# Substitutions in a minibinder against a bacterial Hsp90 activator homologue domain

The target is a bacterial Activator of Hsp90 ATPase homologue 1/2-like C-terminal domain-containing protein.

Target sequence: MEKLNIHIKVKAPVKAAWEFYTNPESIQVWNQASSDWCCPFAENDLRVGGKFNHRMESKDGKFGFDFNGEYTTIIKYKSIAYNLSDGREVIVDFIPNKSDTETAIFVNFDPEKVNPIEFQKEGWQAILNSFKFHLEKSHK

Starting binder sequence: EEDLSEKEVKLLKEFFKKMPEYMTAYFPNKVTVIDEDGNKKPYDFMSKTMRKLFKEHIDELLKNR

Here is the predicted structure of the unmutated complex.
């Protein structure tokens, strides 16, 4: 099945975007697709064969899950690929503009077989929008 | 668990409403629910029962779009 793709542009240098995307303390800030959720714990062994875990919990205390995977490609400041626990692959590419004042971030992901494609793109886009919001708020 | 009580179905539908973005992006394999008494129970999101329940939720969302 072909990968789906989405992207955002963030007003930050590529190194800042990369570090905010990968730093566990930053992940705990931005990994929330809505105000009903938080990420109280993140662990990230950023190397090929390393694993990550983002603990996701609803703020009302009723629901929780783990988002985890294993890295297959790391090209520092350029590209990250990982496999989710169910085998879906995600590829994240970081592309700075010429002045390194803005970074385009492309996410190419394997779709799952339950949700309509448009809903899957909307879900990933909402997560990226949260990342953009928090990065640009903290990086001025 | 293959059979869900009416109470469990209600809680899981509440969960689906709270995380549409995570359900459609991350699509977690296991979700924990903490009831009003503080009891923690895991649900296998990949089970036939859970997939059917979630599909019903998605179909309802599509009718409202």
């Amino acid at each position: 099945m072909e990968k789906l793709n989405i992207h955002i542009k963030v007003k930050a240098p590529v190194k800042a975007a990369w570090e905010f995307y990968t730093n566990p303390e930053s992940i705990q800030v931005w990994n929330q697709a809505s105000s009903d959720w938080c990420c109280p714990f993140a662990e990230n062994d950023l190397r090929v064969g390393g694993k990550f875990n983002h603990r996701m919990e609803s703020k009302d205390g009723k629901f929780g899950f783990d988002f985890n995977g294993e890295y297959t490609t790391i090209i520092k400041y350029k590209s990250i690929a990982y496999n989710l626990s169910d085998g879906r692959e995600v590829i994240v590419d970081f592309i700075p503009n010429k002045s390194d004042t803005e970074t385009a971030i492309f996410v190419n992901f394997d779709p799952e077989k339950v949700n309509p494609i448009e809903f899957q793109k909307e879900g990933w886009q909402a997560i990226l929008n949260s990342f953009k919001f928090h990065l640009e708020k903290s990086h001025k | 668990e293959e059979d869900l009580s009416e109470k469990e179905v209600k809680l899981l539908k509440e969960f689906f409403k709270k995380m549409p973005e995570y359900m459609t992006a991350y699509f977690p394999n296991k979700v924990t629910v903490i009831d009003e008494d503080g009891n923690k129970k895991p649900y296998d999101f990949m089970s036939k029962t859970m997939r059917k329940l979630f599909k019903e939720h998605i179909d309802e969302l599509l009718k409202n779009r």

All structures and binding effects described here are computed, and none is measured.

## K to I at position 18

Binder K18, in the first helix, forms a salt bridge with target D60, lies against F63 and hydrogen-bonds through its backbone to W37. Changing it to I appears to have no effect on predicted binding, so the starting design remains the running best. Isoleucine keeps the backbone bond and meets target D36, W37 and F63, which may offset the lost salt bridge.

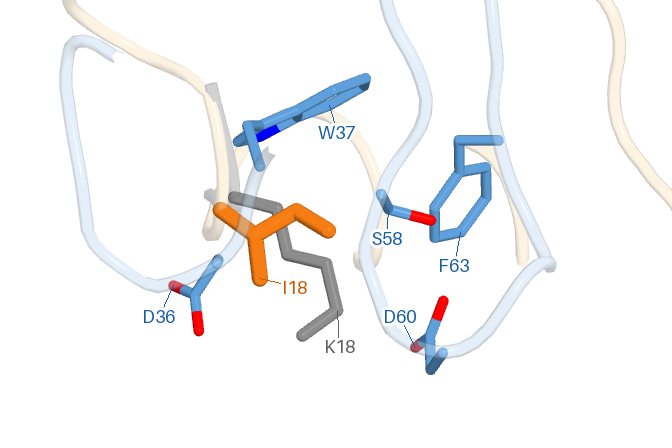
K to I at position 18 beside target D36, W37, D60 and F63, with the old side chain gray, the new one orange and target residues blue. Throughout, dashed lines are the polar contacts of just the one model drawn; the text counts only contacts that most of the models share.

## E to Q at position 14 and F to I at position 15

Binder E14 pairs with target K62 and touches F63, but sits near the like-charged D60; binder F15 rests on target W37 and F63. Introduced together, Q14 and I15 give a predicted affinity that is conserved, and neither is kept. Glutamine makes no stable contact, and isoleucine reaches only F63. Removing an attraction and a repulsion together may cost little overall.

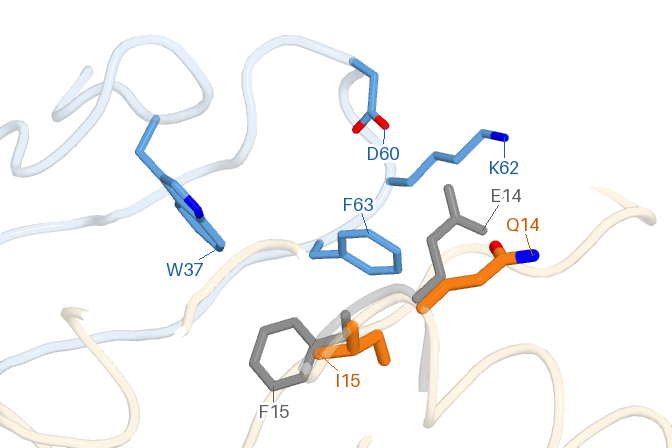
E to Q at position 14 and F to I at position 15, with target W37, D60, K62 and F63.

## E to L at position 21

In the second helix, binder E21 lies against target A33, G123 and A126. Modelled affinity following its change to L is maintained, and the running best stands. Leucine touches target E122 instead, suggesting that neither the charge nor the original contacts are essential.

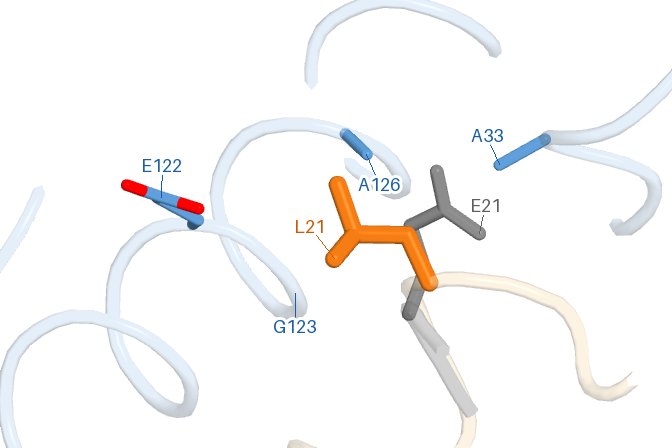
E to L at position 21, with target A33, E122, G123 and A126.

## M to V at position 19

Binder M19, in the loop between the first two helices, contacts target W37 and F65. Relative to the running best, V here makes an equivalent binder in the predictions and is not adopted. The shorter side chain misses F65 but still meets W37, which seems sufficient in this design.

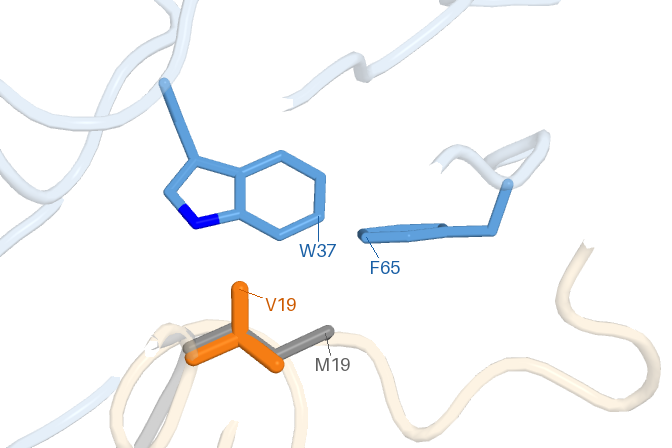
M to V at position 19, with target W37 and F65.

## F to L at position 15 and I to T at position 34

Binder F15 sits on target W37 and F63, while binder I34, in the first strand, touches target K62 and pairs with its backbone. Substituting L15 and T34 together enhances predicted affinity, and this design becomes the running best. Both new residues keep the same partners, so the contacts do not explain the gain, and neither substitution can be credited alone.

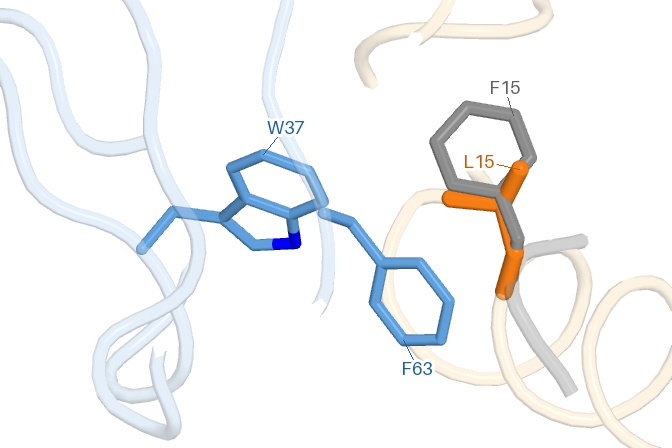
F to L at position 15, with target W37 and F63.

## M to F at position 23

Binder M23, in the second helix, engages the target only through a backbone hydrogen bond to N115. The F variant's computed affinity probably stays level with the running best, and methionine is retained. The bond persists and the ring finds no partner, consistent with a side chain that contributes little to the interface.

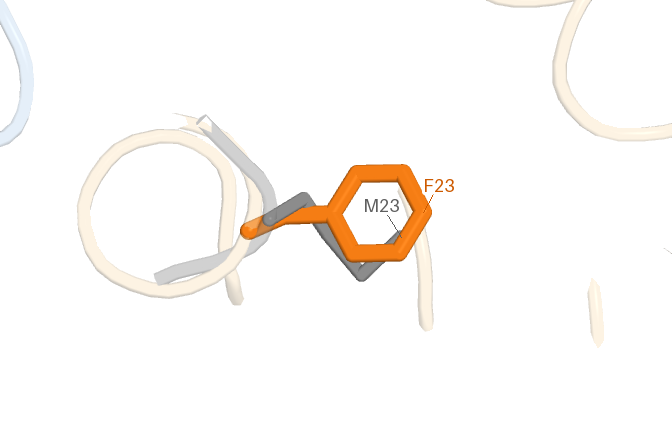
M to F at position 23, with no target residue near enough to be drawn.

## F to Y at position 54

From the third helix, binder F54 leans on target V114 and N115. Changing it to Y appears to improve predicted binding, and Y54 joins L15 and T34 in the running best. Tyrosine preserves the packing and adds a hydrogen bond to N115, the likely benefit of placing a hydroxyl beside this polar loop residue. The backbone of binder A25 also gains a bond to target W124.

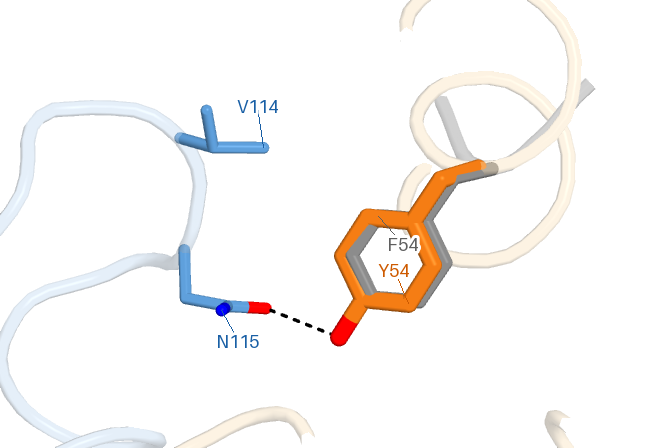
F to Y at position 54, with target V114 and N115.

## M to H at position 19

Binder M19 still contacts target W37 and F65. Introduced into the running best, H at this position gives a modelled affinity that is conserved, and it is not carried forward. Histidine leaves F65, touches D36, W37 and F63, and hydrogen-bonds to W37, while binder K18 loses its hold on W37 and F63. These gains and losses may roughly cancel.

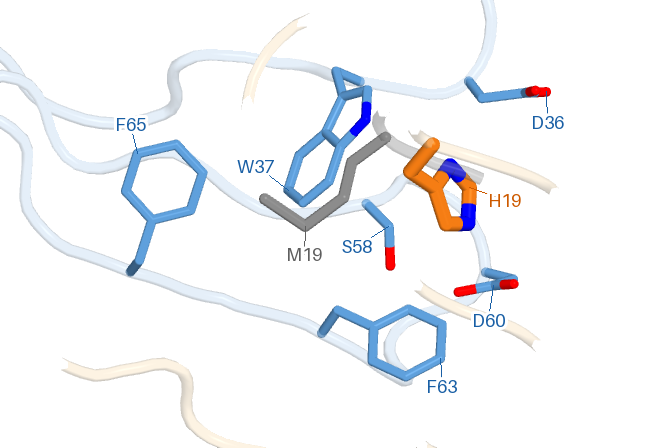
M to H at position 19, with target D36, W37, D60, F63 and F65.

## A to R at position 25

Binder A25, in the second helix, sits against target G123 and W124, and its backbone hydrogen-bonds to R88 and W124. Predicted affinity following its change to R decreases, so alanine stays. Arginine reaches target N31, F67, W124 and I127, but the backbone bonds at this position disappear, as do those from binder M23 to target N115 and binder F27 to target R88. A long, charged side chain in this largely nonpolar site probably unseats the helix.

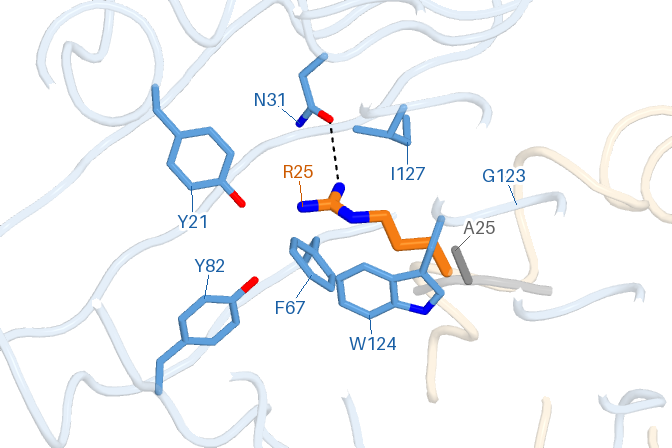
A to R at position 25, with target N31, F67, G123, W124 and I127.

## T to A at position 24

Binder T24, also in the second helix, touches target N115 and F119 and hydrogen-bonds to the F119 backbone. Relative to the running best, A here makes a better binder in the predictions, and it is carried forward with L15, T34 and Y54. Alanine retains only the F119 packing, and some contacts elsewhere lapse, so added contact cannot explain the gain. Its small size and greater helix propensity may let the helix settle more comfortably.

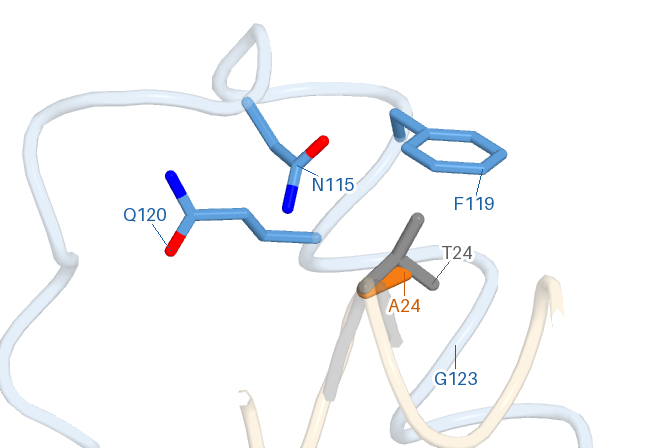
T to A at position 24, with target N115, F119, Q120 and G123.

## M to H at position 19, with A24 present

Binder M19 again lies on target W37 and F65, now in a running best containing A24. Here the M to H substitution sharply reduces predicted affinity and is discarded. Histidine takes the same partners as before, and binder K18 again loses its bond to target W37. This time K18 also loses its salt bridge to target D60, and binder L15 leaves W37. Those losses may contribute, although how A24 alters the response is unclear. A substitution tolerated in one background need not be tolerated in another.

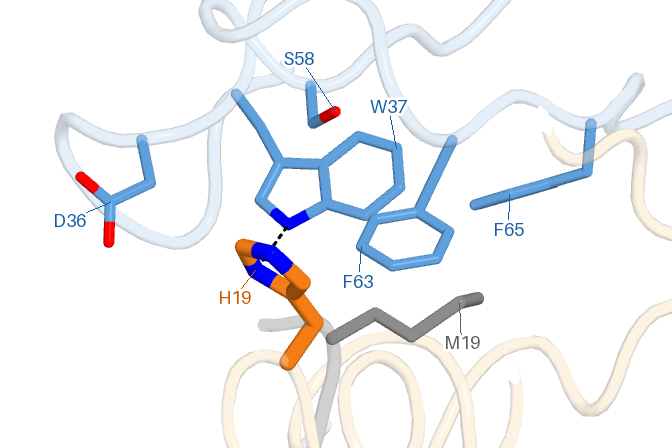
M to H at position 19, with target D36, W37, F63 and F65.

## L to M at position 11 and Y to E at position 22

Binder L11, in the first helix, only grazes target F63. Binder Y22, in the second, hydrogen-bonds to target N31 and the backbone from N31 to A33, and nestles among A33, W37, M56, F65 and I127. With M11 and E22, computed affinity sinks far below the running best, and neither is kept. Methionine remains marginal, whereas glutamate bonds to the A33 and S34 backbone and loses N31, Q32, M56 and I127. Position 22 is the likelier cause, though this pair cannot establish it.

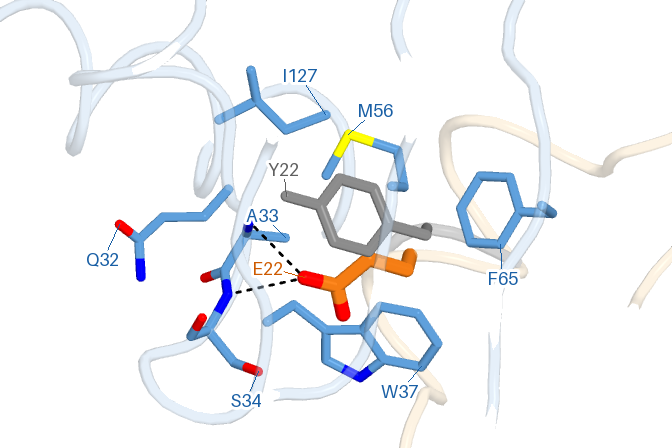
Y to E at position 22, with target Q32, A33, S34, W37, M56, F65 and I127.

## Y to F at position 26 and F to S at position 27

Binder Y26, ending the second helix, hydrogen-bonds to target N31 and lies among F65, F67, W124 and I127. Binder F27, in the following loop, covers target E112 and V114, and both backbones bond to R88. Changing to F26 and S27 appears to impair predicted binding severely, leaving the running best unchanged. F26 keeps the packing but loses the N31 bond, while S27 gives up its R88 bond and hardly reaches the target. Either loss could be responsible.

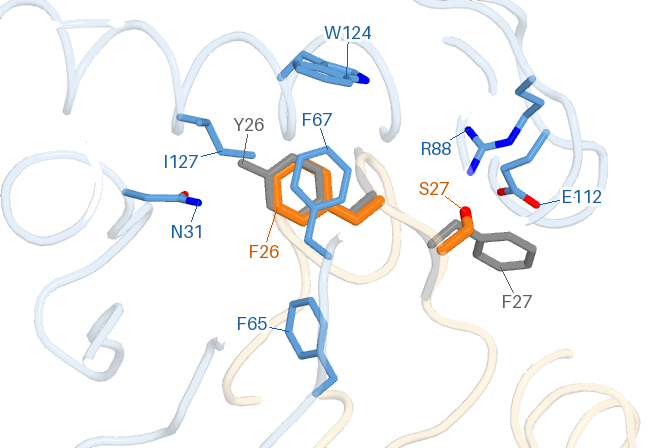
Y to F at position 26 and F to S at position 27, with target N31, F65, F67, R88, E112, W124 and I127.

## Y to E at position 22

Binder Y22 links the target's N31 to A33 loop with the hydrophobic W37, M56, F65 and I127. Introduced alone, E gives a predicted affinity that is severely compromised, and tyrosine stays. This substitution thus suffices for a large loss without M11. Glutamate finds hydrogen bonds at target A33 and S34, but these probably cannot repay losing the ring and placing a charge among nonpolar residues.

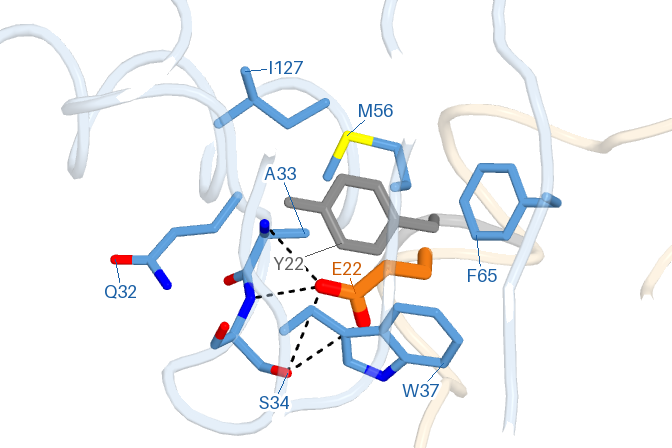
Y to E at position 22, with target Q32, A33, S34, W37, M56, F65 and I127.

## Y to F at position 26

Binder Y26 rests its ring on target F65, F67, W124 and I127 and hydrogen-bonds to N31. Modelled affinity following the change to F alone decreases steeply, and the running best stands. The ring keeps its partners, but the N31 bond is gone, and binder A25 loses its bond to target R88. Since only a hydroxyl is removed, that group probably anchors the ring and satisfies a polar residue within the hydrophobic site.

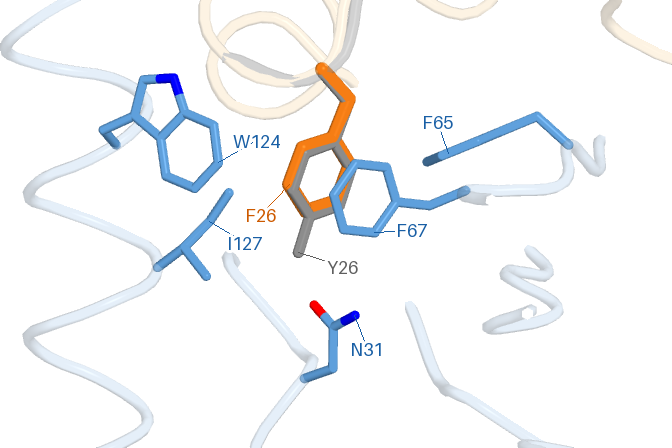
Y to F at position 26, with target N31, F65, F67, W124 and I127.

## A to G at position 25

Binder A25 fits against target G123 and W124, with backbone bonds to R88 and W124. Relative to the running best, G here makes a far poorer binder in the predictions and is not kept. Only the W124 backbone bond survives at this position. Glycine probably leaves a gap and loosens the helix; together with the arginine result, this suggests a space suited to a methyl group.

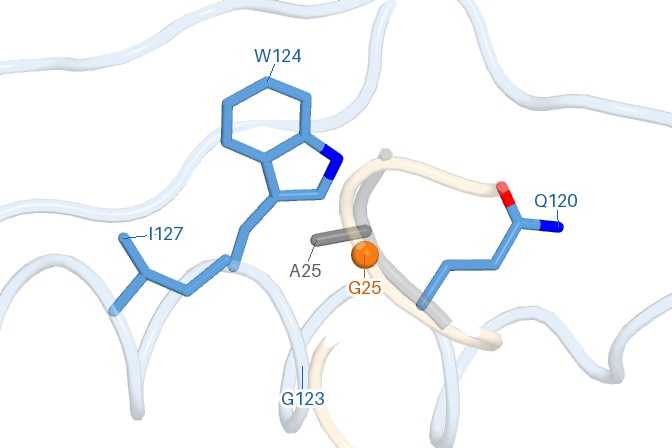
A to G at position 25, with target Q120, G123, W124 and I127.

## The final design and the target's preferences

The best design overall carries L15, A24, T34 and Y54. It is predicted to bind far better than the starting design, with a confidently modelled interface.

Final binder sequence: EEDLSEKEVKLLKELFKKMPEYMAAYFPNKVTVTDEDGNKKPYDFMSKTMRKLYKEHIDELLKNR

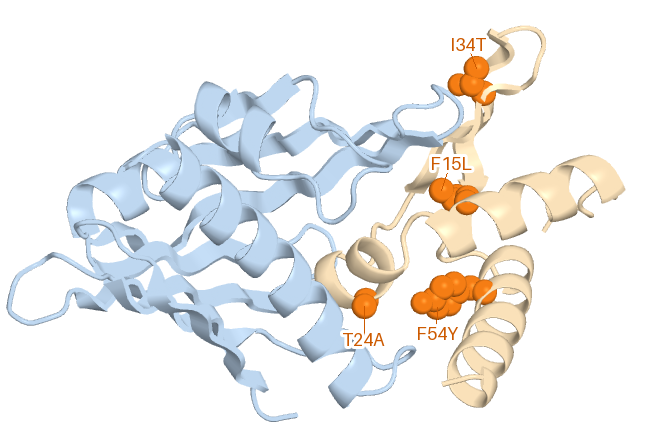
The final complex, with the target pale blue, the binder pale orange and the side chains that differ from the start as orange spheres.

The predictions favor an interface centred on the binder's second helix. Positions 22 and 26 call for tyrosine, whose ring packs against the hydrophobic surface around target F65 and I127 and whose hydroxyl can bond at N31. Alanine is favored at position 25, against target G123 and W124, and is preferred to threonine at position 24, beside F119.

Around this core, the predictions favor tyrosine at position 54, bonding to target N115, and the combination of leucine at 15, on W37 and F63, with threonine at 34, paired to the K62 backbone. Positions 14, 18, 21 and 23 tolerate the substitutions tried, while position 19 is safer with a nonpolar side chain. The changes to avoid are an acid at 22, loss of the hydroxyl at 26, arginine or glycine at 25, and histidine at 19 alongside A24.